A binder for a helix lined with lysines and arginines has a mixed chemical problem to solve. Those side chains end in positive charges but have greasy stems, and here they alternate with small alanines and branched hydrocarbons. This site belongs to a MarR family transcriptional regulator from Bradyrhizobium.

The target sequence: MSKSASAGAQRDAAKQESEIGLGELENHLGYFLRRLQHWVFRDANAALAAVDLDVILYSILETIAANPGTTQIAVAGALGIERARMVALLDGLQDAGLIVRARSEQDRRAHALGLTPRGRIILKKANALVAAHEKRVARRLGVDNYRRALAALSQFETG

The starting design, a 64-residue minibinder with two helices joined by a loop: NKELRKIYQIKFELFLKIFDIILADFKKYLKENDDDETIEKYLSLLSKTANYIEYYYEQIEKAA

Structure prediction before any mutation:
């Protein structure tokens, strides 16, 4: 009782033969990671547009929410964002009324970051949209592949 | 004015809790399910709840 499995394998093989060959890239994890990241970010940014955010701005708000009283230097480091760009992004978020900055008691040259009530409301909406986005990622990869990929990738340390 | 602001604050906090309950239920649903119509219903309900949160936040600001 393997005809449907055999037919599926035959269609996949025929489809593969009609596509552009990738040579050694078919064995390169980095190539596929870049393709996946491109799709994932495009889908996430499209979802977050409903609340006037993108993945970068969402990541900043979520990091602040998860780390009350954090500083812009700490957030920039955690997200790999260049310092001057982080300043501009935080200025924009503050101008939009989503964050506040206060002088840190431990370092008067640093500002402690927090979300405003509006920032918390926007982040709540964003988190719902991201939950649906993550389900679309899982659907595209298959649930088991999604789980294995997340488990493997989350083990990677950048340091 | 202070009394009205306290009432709006209570309602604001109430709808924040309602939102969190619905979101937790949505995330629980998503662990084992992916029906697009059901996902859209959750997102609509969360959006409507967020509108109440925003409304009461605005009333708090007006009463300040």
């Amino acid at each position: 009782m393997s005809k449907s499995a055999s037919a599926g394998a035959q269609r996949d093989a025929a489809k593969q033969e009609s596509e552009i060959g990738l040579g050694e890239l078919e064995n390169h994890l980095g190539y596929f990671l870049r393709r996946l990241q491109h799709w994932v970010f495009r889908d996430a940014n499209a979802a977050l547009a409903a609340v006037d955010l993108d993945v970068i701005l969402y990541s900043i708000l979520e990091t602040i929410a998860a780390n009350p009283g954090t500083t812009q230097i700490a957030v920039a480091g955690a997200l790999g964002i260049e310092r001057a760009r982080m300043v501009a992004l935080l200025d924009g978020l503050q101008d939009a009324g989503l964050i506040v900055r206060a002088r840190s008691e431990q370092d008067r040259r640093a500002h402690a970051l927090g979300l405003t009530p509006r920032g918390r409301i926007i982040l709540k909406k964003a988190n719902a949209l991201v939950a649906a986005h993550e389900k679309r990622v899982a659907r595209r990869l298959g649930v088991d592949n999604y789980r294995r990929a997340l488990a493997a990738l989350s083990q990677f340390e950048t340091g | 004015n202070k009394e009205l602001r306290k009432i709006y604050q209570i309602k604001f906090e109430l709808f924040l809790k309602i939102f969190d309950i619905i979101l937790a239920d949505f995330k629980k649903y998503l662990k084992e399910n992916d029906d697009d119509e059901t996902i859209e219903k959750y997102l609509s309900l969360l959006s409507k709840t967020a509108n109440y949160i925003e409304y009461y936040y605005e009333q708090i600001e007006k009463a300040a």

Nothing was tested at the bench, so both the structures and the effects described here were computed. Each round changed the working design, the best one up to that point, and was compared with it.

In round one, S47F replaced a serine on the binder's second helix that made no lasting contact with the target. The predicted effect was positive. Phe47 lay against the target's Val51, Lys125 and Leu129, and the binder's Asn51 gained a hydrogen bond to Lys125. The ring probably covered nonpolar surface that serine could not reach. It entered the working design.

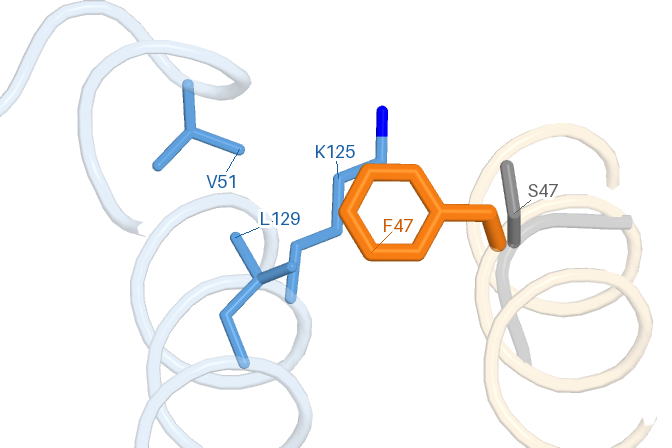
S47F beside the target's Val51, Lys125 and Leu129, with the old side chain gray, the new one orange and target residues blue. Only one of the repeated predictions is pictured each time, with dashes for its possible hydrogen bonds; the text goes by what most predictions agree on, which may be fewer bonds.

N33F changed a loop asparagine whose backbone hydrogen-bonded to the target's Lys135. Computed binding held level, and Asn33 stayed. Phenylalanine made the same bond, as one might expect of a main-chain interaction.

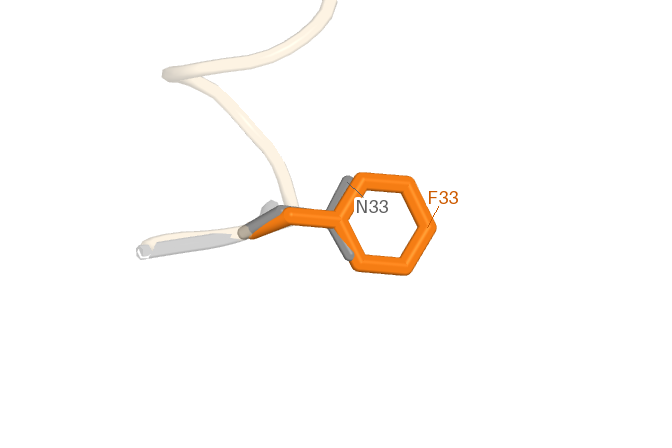
N33F, with no target residue near enough to draw.

L46W enlarged a second-helix leucine that only grazed the target's Ala128. The variant was predicted to bind far more weakly and was discarded. It could not be placed reliably on the target, so contacts offer no explanation, though tryptophan may simply have been too bulky.

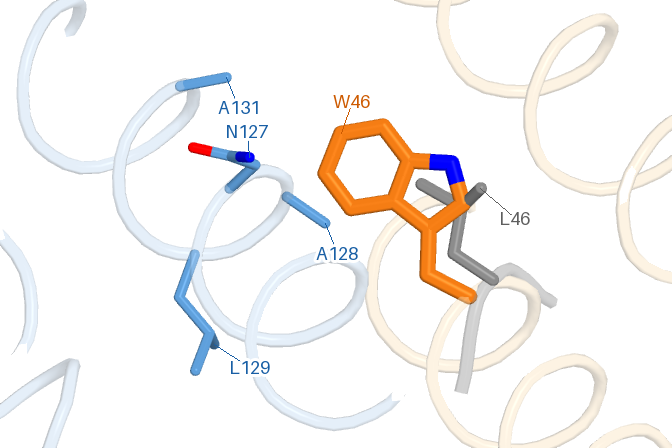
L46W overlaid on the earlier design's pose, near the target's Asn127, Ala128, Leu129 and Ala131.

On the first helix, F19N swapped out a ring resting against the target's Lys124. Computed binding went down, so Phe19 remained. Asparagine still reached Lys124, and the binder's Ile53 now did too, but Leu23 lost the target's Ala128 and Phe47 lost its Val51. The ring may both cover the lysine's stem and steady the surrounding packing.

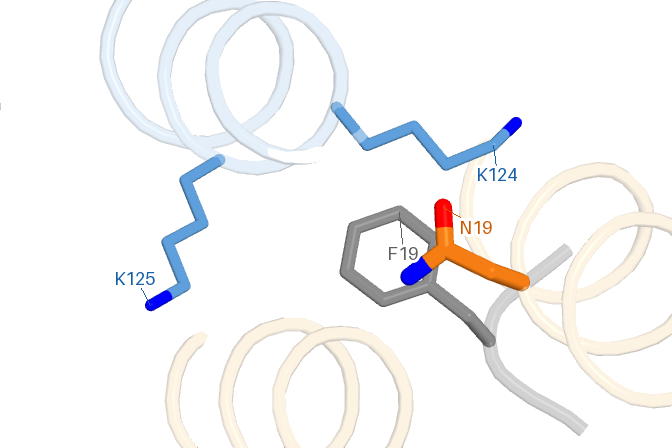
F19N with the target's Lys124 and Lys125.

The next round paired E3I, away from the interface, with F47M, at the ring touching the target's Val51, Lys125 and Leu129. Together they were predicted to be neutral and were not kept. Ile3 made no lasting contact, while Met47 held Lys125 and Leu129 but missed Val51. Another sizeable nonpolar side chain could apparently serve here.

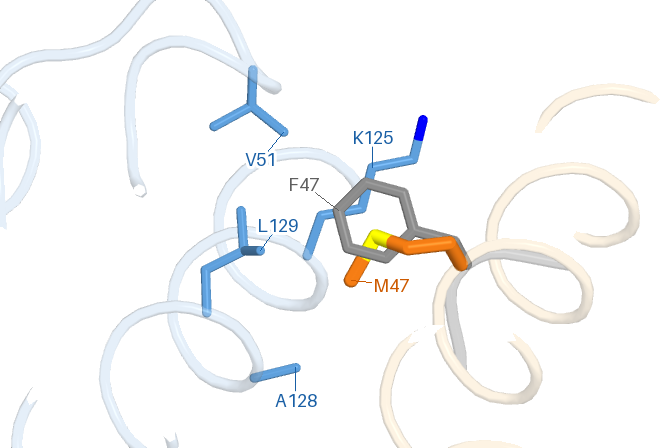
F47M among the target's Val51, Lys125, Ala128 and Leu129.

I22L and L30I both altered the first helix. Ile22 had no steady partner, whereas Leu30 touched the target's Ala131 and Lys135 and bonded to the latter through its backbone. Predicted binding was about the same, and the working design stood. Ile30 preserved those contacts, suggesting either isomer fits, although the binder's Asp34 lost its backbone hydrogen bond to the target's Arg139.

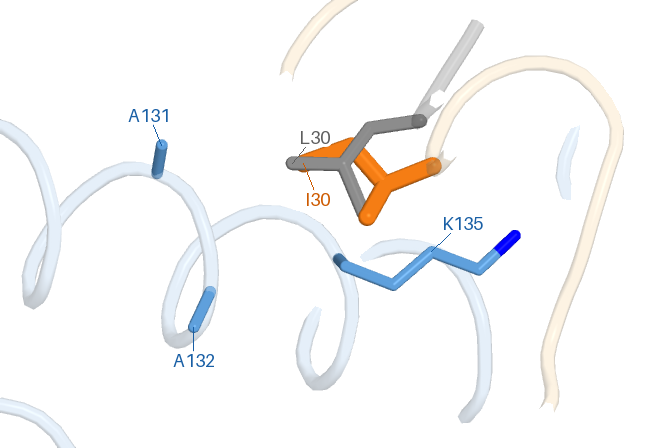
L30I next to the target's Ala131, Ala132 and Lys135.

Y57L replaced a second-helix tyrosine lying against the target's Pro117. This variant was predicted to bind more tightly and became the working design. Leu57 touched both Pro117 and neighboring Arg118, perhaps because a compact aliphatic group fitted there more closely. The gain came despite two lost polar links, from the binder's Asn51 to the target's Lys125 and from Glu54 to Arg118.

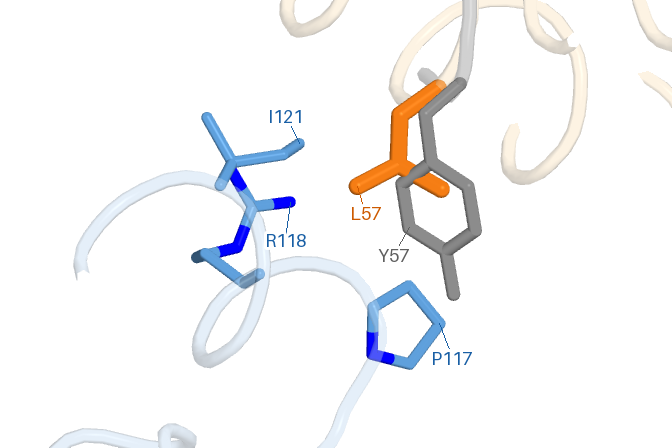
Y57L with the target's Pro117, Arg118 and Ile121.

E54F put a ring in place of the glutamate that touched the target's Ile121 and formed a salt bridge with its Lys125. The predicted effect was strongly negative, and Glu54 stayed. No trustworthy binding arrangement emerged. Removing a negative charge beside the target's cations is a plausible cause, but so is crowding.

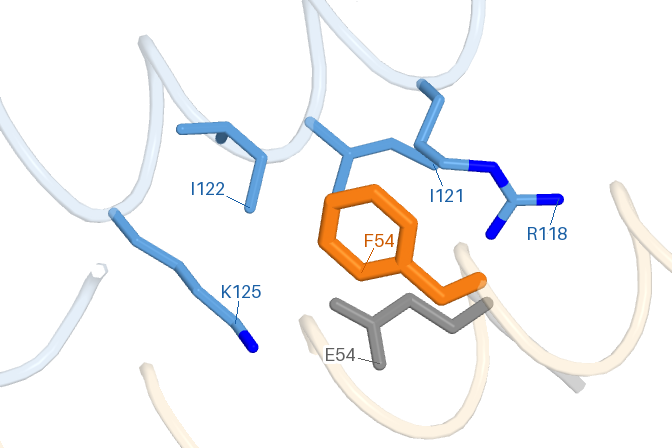
E54F overlaid on the earlier design's pose, near the target's Arg118, Ile121, Ile122 and Lys125.

L23Y arrived with K31E, both on the first helix. Leu23 had rested on the target's Ala128, and Lys31 had brushed its Lys135. The pair was predicted to be beneficial, and both were carried forward. Tyr23 spanned the target's Asn127 and Ala128, the binder's Phe26 also reached Ala128, and Glu31 remained marginal. Broader packing or reduced charge repulsion could have helped, but this round could not separate them.

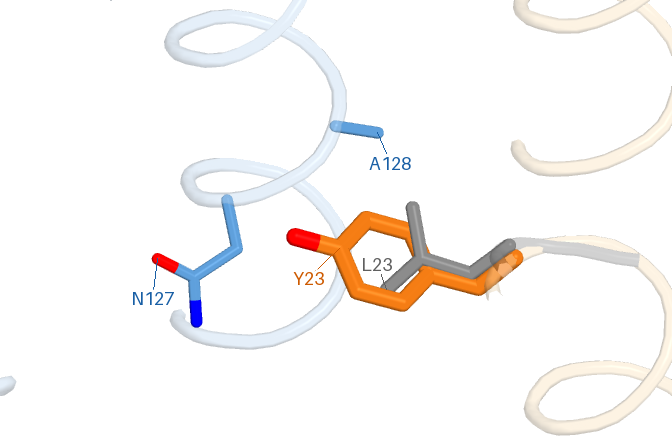
L23Y against the target's Asn127 and Ala128.

D34E lengthened a loop aspartate that touched the target's Lys135 and held its Arg139 by a salt bridge and a backbone hydrogen bond. Its companion, E58K, changed a residue with no steady contact. Computed binding hardly moved, and neither was retained. Glu34 kept those interactions and added packing against Arg139, while the binder's Glu54 regained its bridge to Arg118. Either acid seemed adequate in the loop.

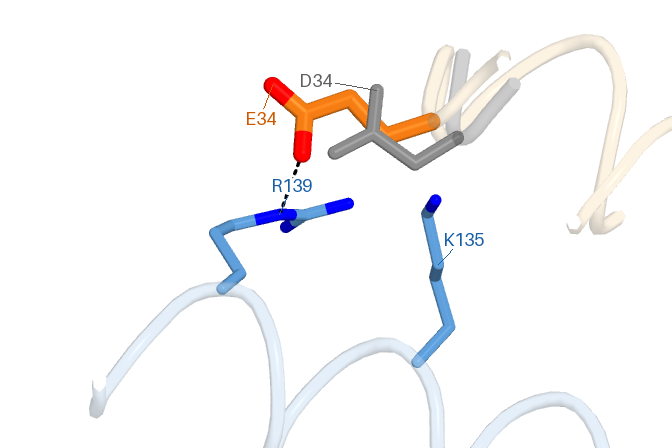
D34E with the target's Lys135 and Arg139.

E31G removed the recently introduced glutamate, which only skimmed the target's Lys135. The predicted effect was neutral, so Glu31 remained. Glycine made just glancing contact with the target's Lys135 and Arg147. The negative charge thus looked dispensable, though losing the original lysine might still have mattered.

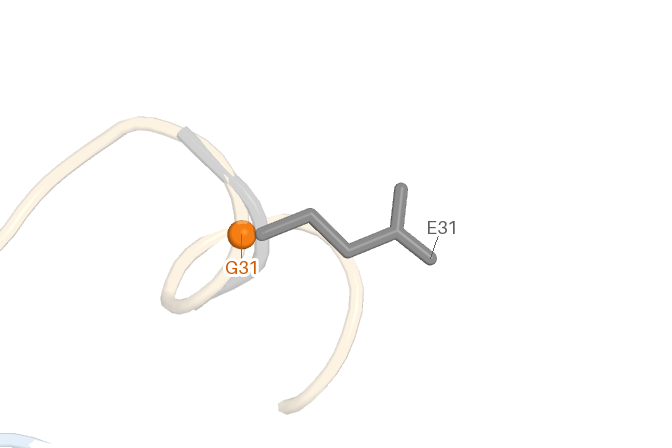
E31G, with no target residue close enough to show.

D36E extended the second-helix aspartate salt-bridged to the target's Arg139. The variant was predicted to bind about equally well and was set aside. Glu36 kept the bridge and added some packing, so chain length appeared to matter little.

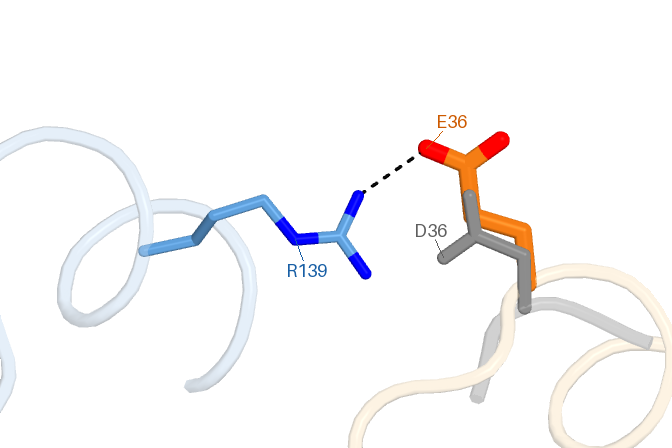
D36E beside the target's Arg139.

N33D returned to the loop asparagine and its backbone bond with the target's Lys135. Computed binding was essentially unchanged, as was the working design. Aspartate preserved the bond, just as phenylalanine had, suggesting that this side chain contributed little.

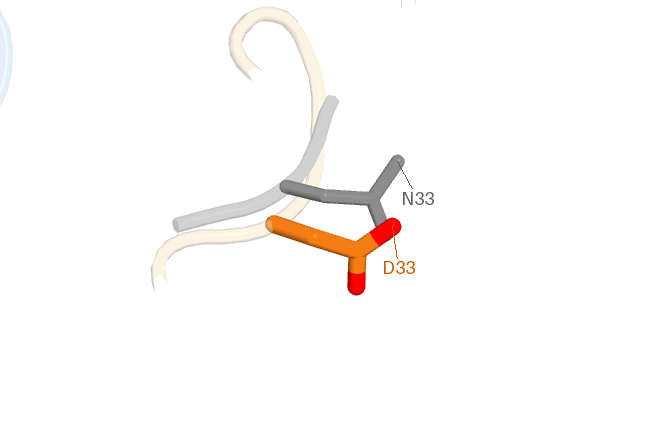
N33D, with no target residue within drawing range.

I53M and A63L both changed the second helix, where Ile53 touched the target's Ile121 and Ala63 had no lasting contact. Computed binding went up, and both joined the working design. Met53 stayed on Ile121, the binder's Phe12 now met it too, and Asn51 recovered its hydrogen bond to the target's Lys125. Flexible methionine may have let these residues settle. Leu63 remained off the interface, but an indirect contribution could not be excluded.

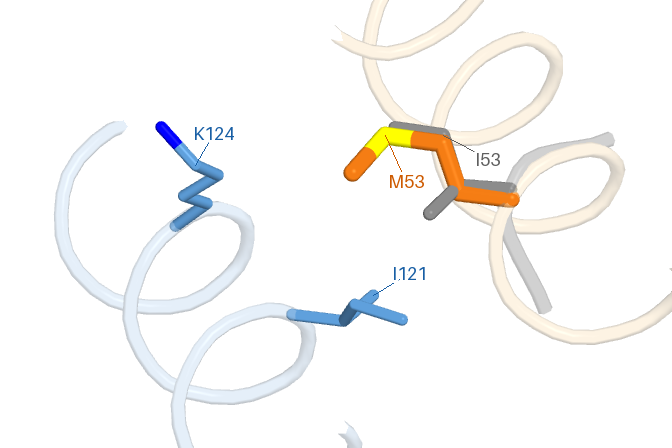
I53M near the target's Ile121 and Lys124.

L43I reshaped a second-helix leucine touching the target's Ala128 and Leu129. It was predicted to be neutral, and leucine stayed. Ile43 kept only Leu129, perhaps enough with the binder's Tyr23 and Phe26 available to cover Ala128.

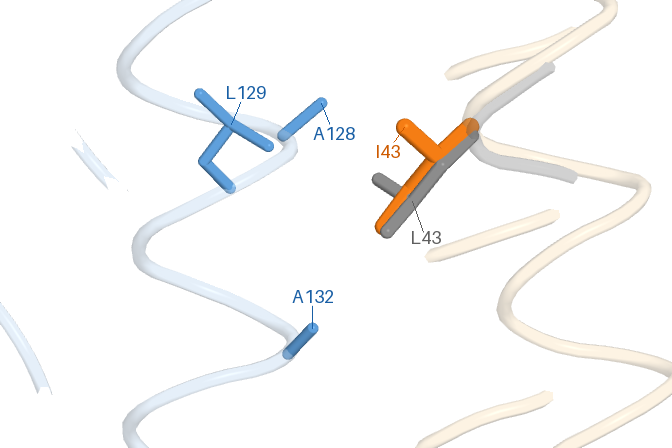
L43I with the target's Ala128, Leu129 and Ala132.

F12Y and F47H made two rings more polar. Phe12 had lain against the target's Ile121, and Phe47 against its Val51, Lys125 and Leu129. The variant was predicted to bind worse and was dropped. Tyr12 scarcely reached Ile121, and His47 retained only Lys125. Lost hydrophobic contact was the likely cost, though either mutation could have been responsible.

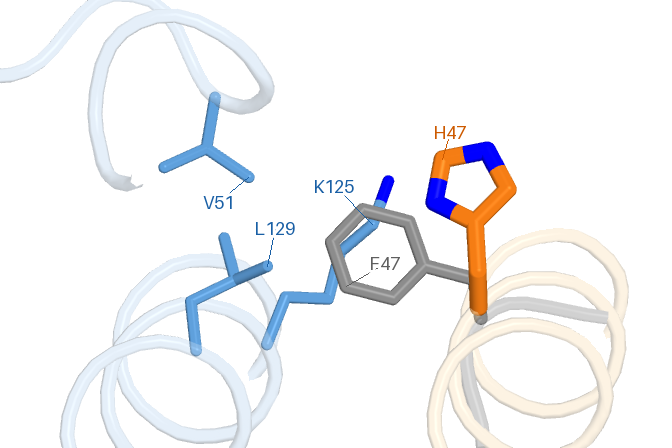
F47H near the target's Val51, Lys125 and Leu129.

K27S shortened a first-helix lysine resting against the target's Ala131. Predicted binding showed no real change, so Lys27 was kept. Serine made no lasting contact, implying that this one had been worth little.

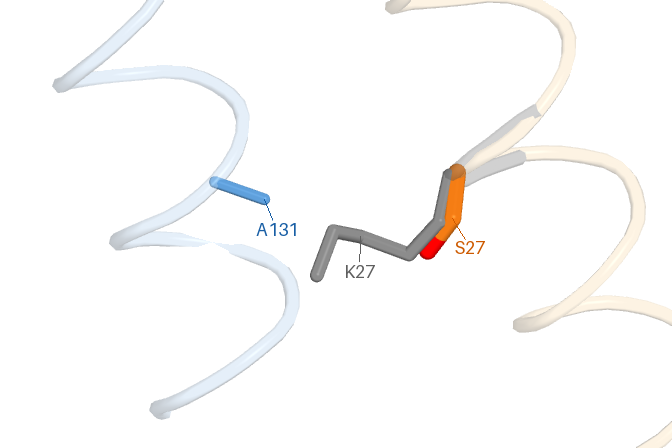
K27S beside the target's Ala131.

The best design overall carried L23Y, K31E, S47F, I53M, Y57L and A63L. It was predicted to bind far better than the start, with a confidently modelled interface.

Its sequence: NKELRKIYQIKFELFLKIFDIIYADFKKYLEENDDDETIEKYLSLLFKTANYMEYYLEQIEKLA

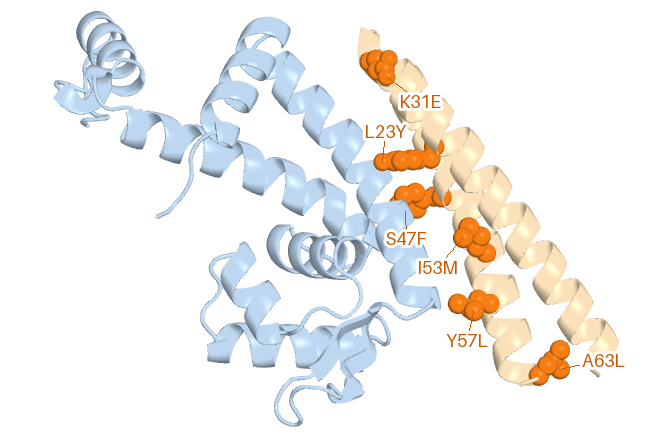
The final complex, with the target pale blue, the binder pale orange and side chains that differ from the start as orange spheres.

For this target, the predictions favor broad nonpolar coverage supported by well-placed acids. Binder position 47 suits phenylalanine, or apparently methionine, against the target's Lys125 and Leu129. They also favor Phe19 along the target's Lys124 and Leu57 against its Pro117 and Arg118. Tyr23 over the target's Asn127 and Ala128, and Met53 with Phe12 around its Ile121, belong to the preferred arrangement, though their individual contributions were not isolated.

Among the acids, the predictions support keeping Glu54 opposite the target's Lys125 and accept aspartate or glutamate at binder positions 34 and 36, facing its Arg139. The binder's Asp20 also bridges to the target's Lys124, but was never varied. Binder positions 27, 31 and 33 look permissive. The changes to avoid are tryptophan at 46, phenylalanine at 54, asparagine at 19, and more polar rings at 12 and 47 together.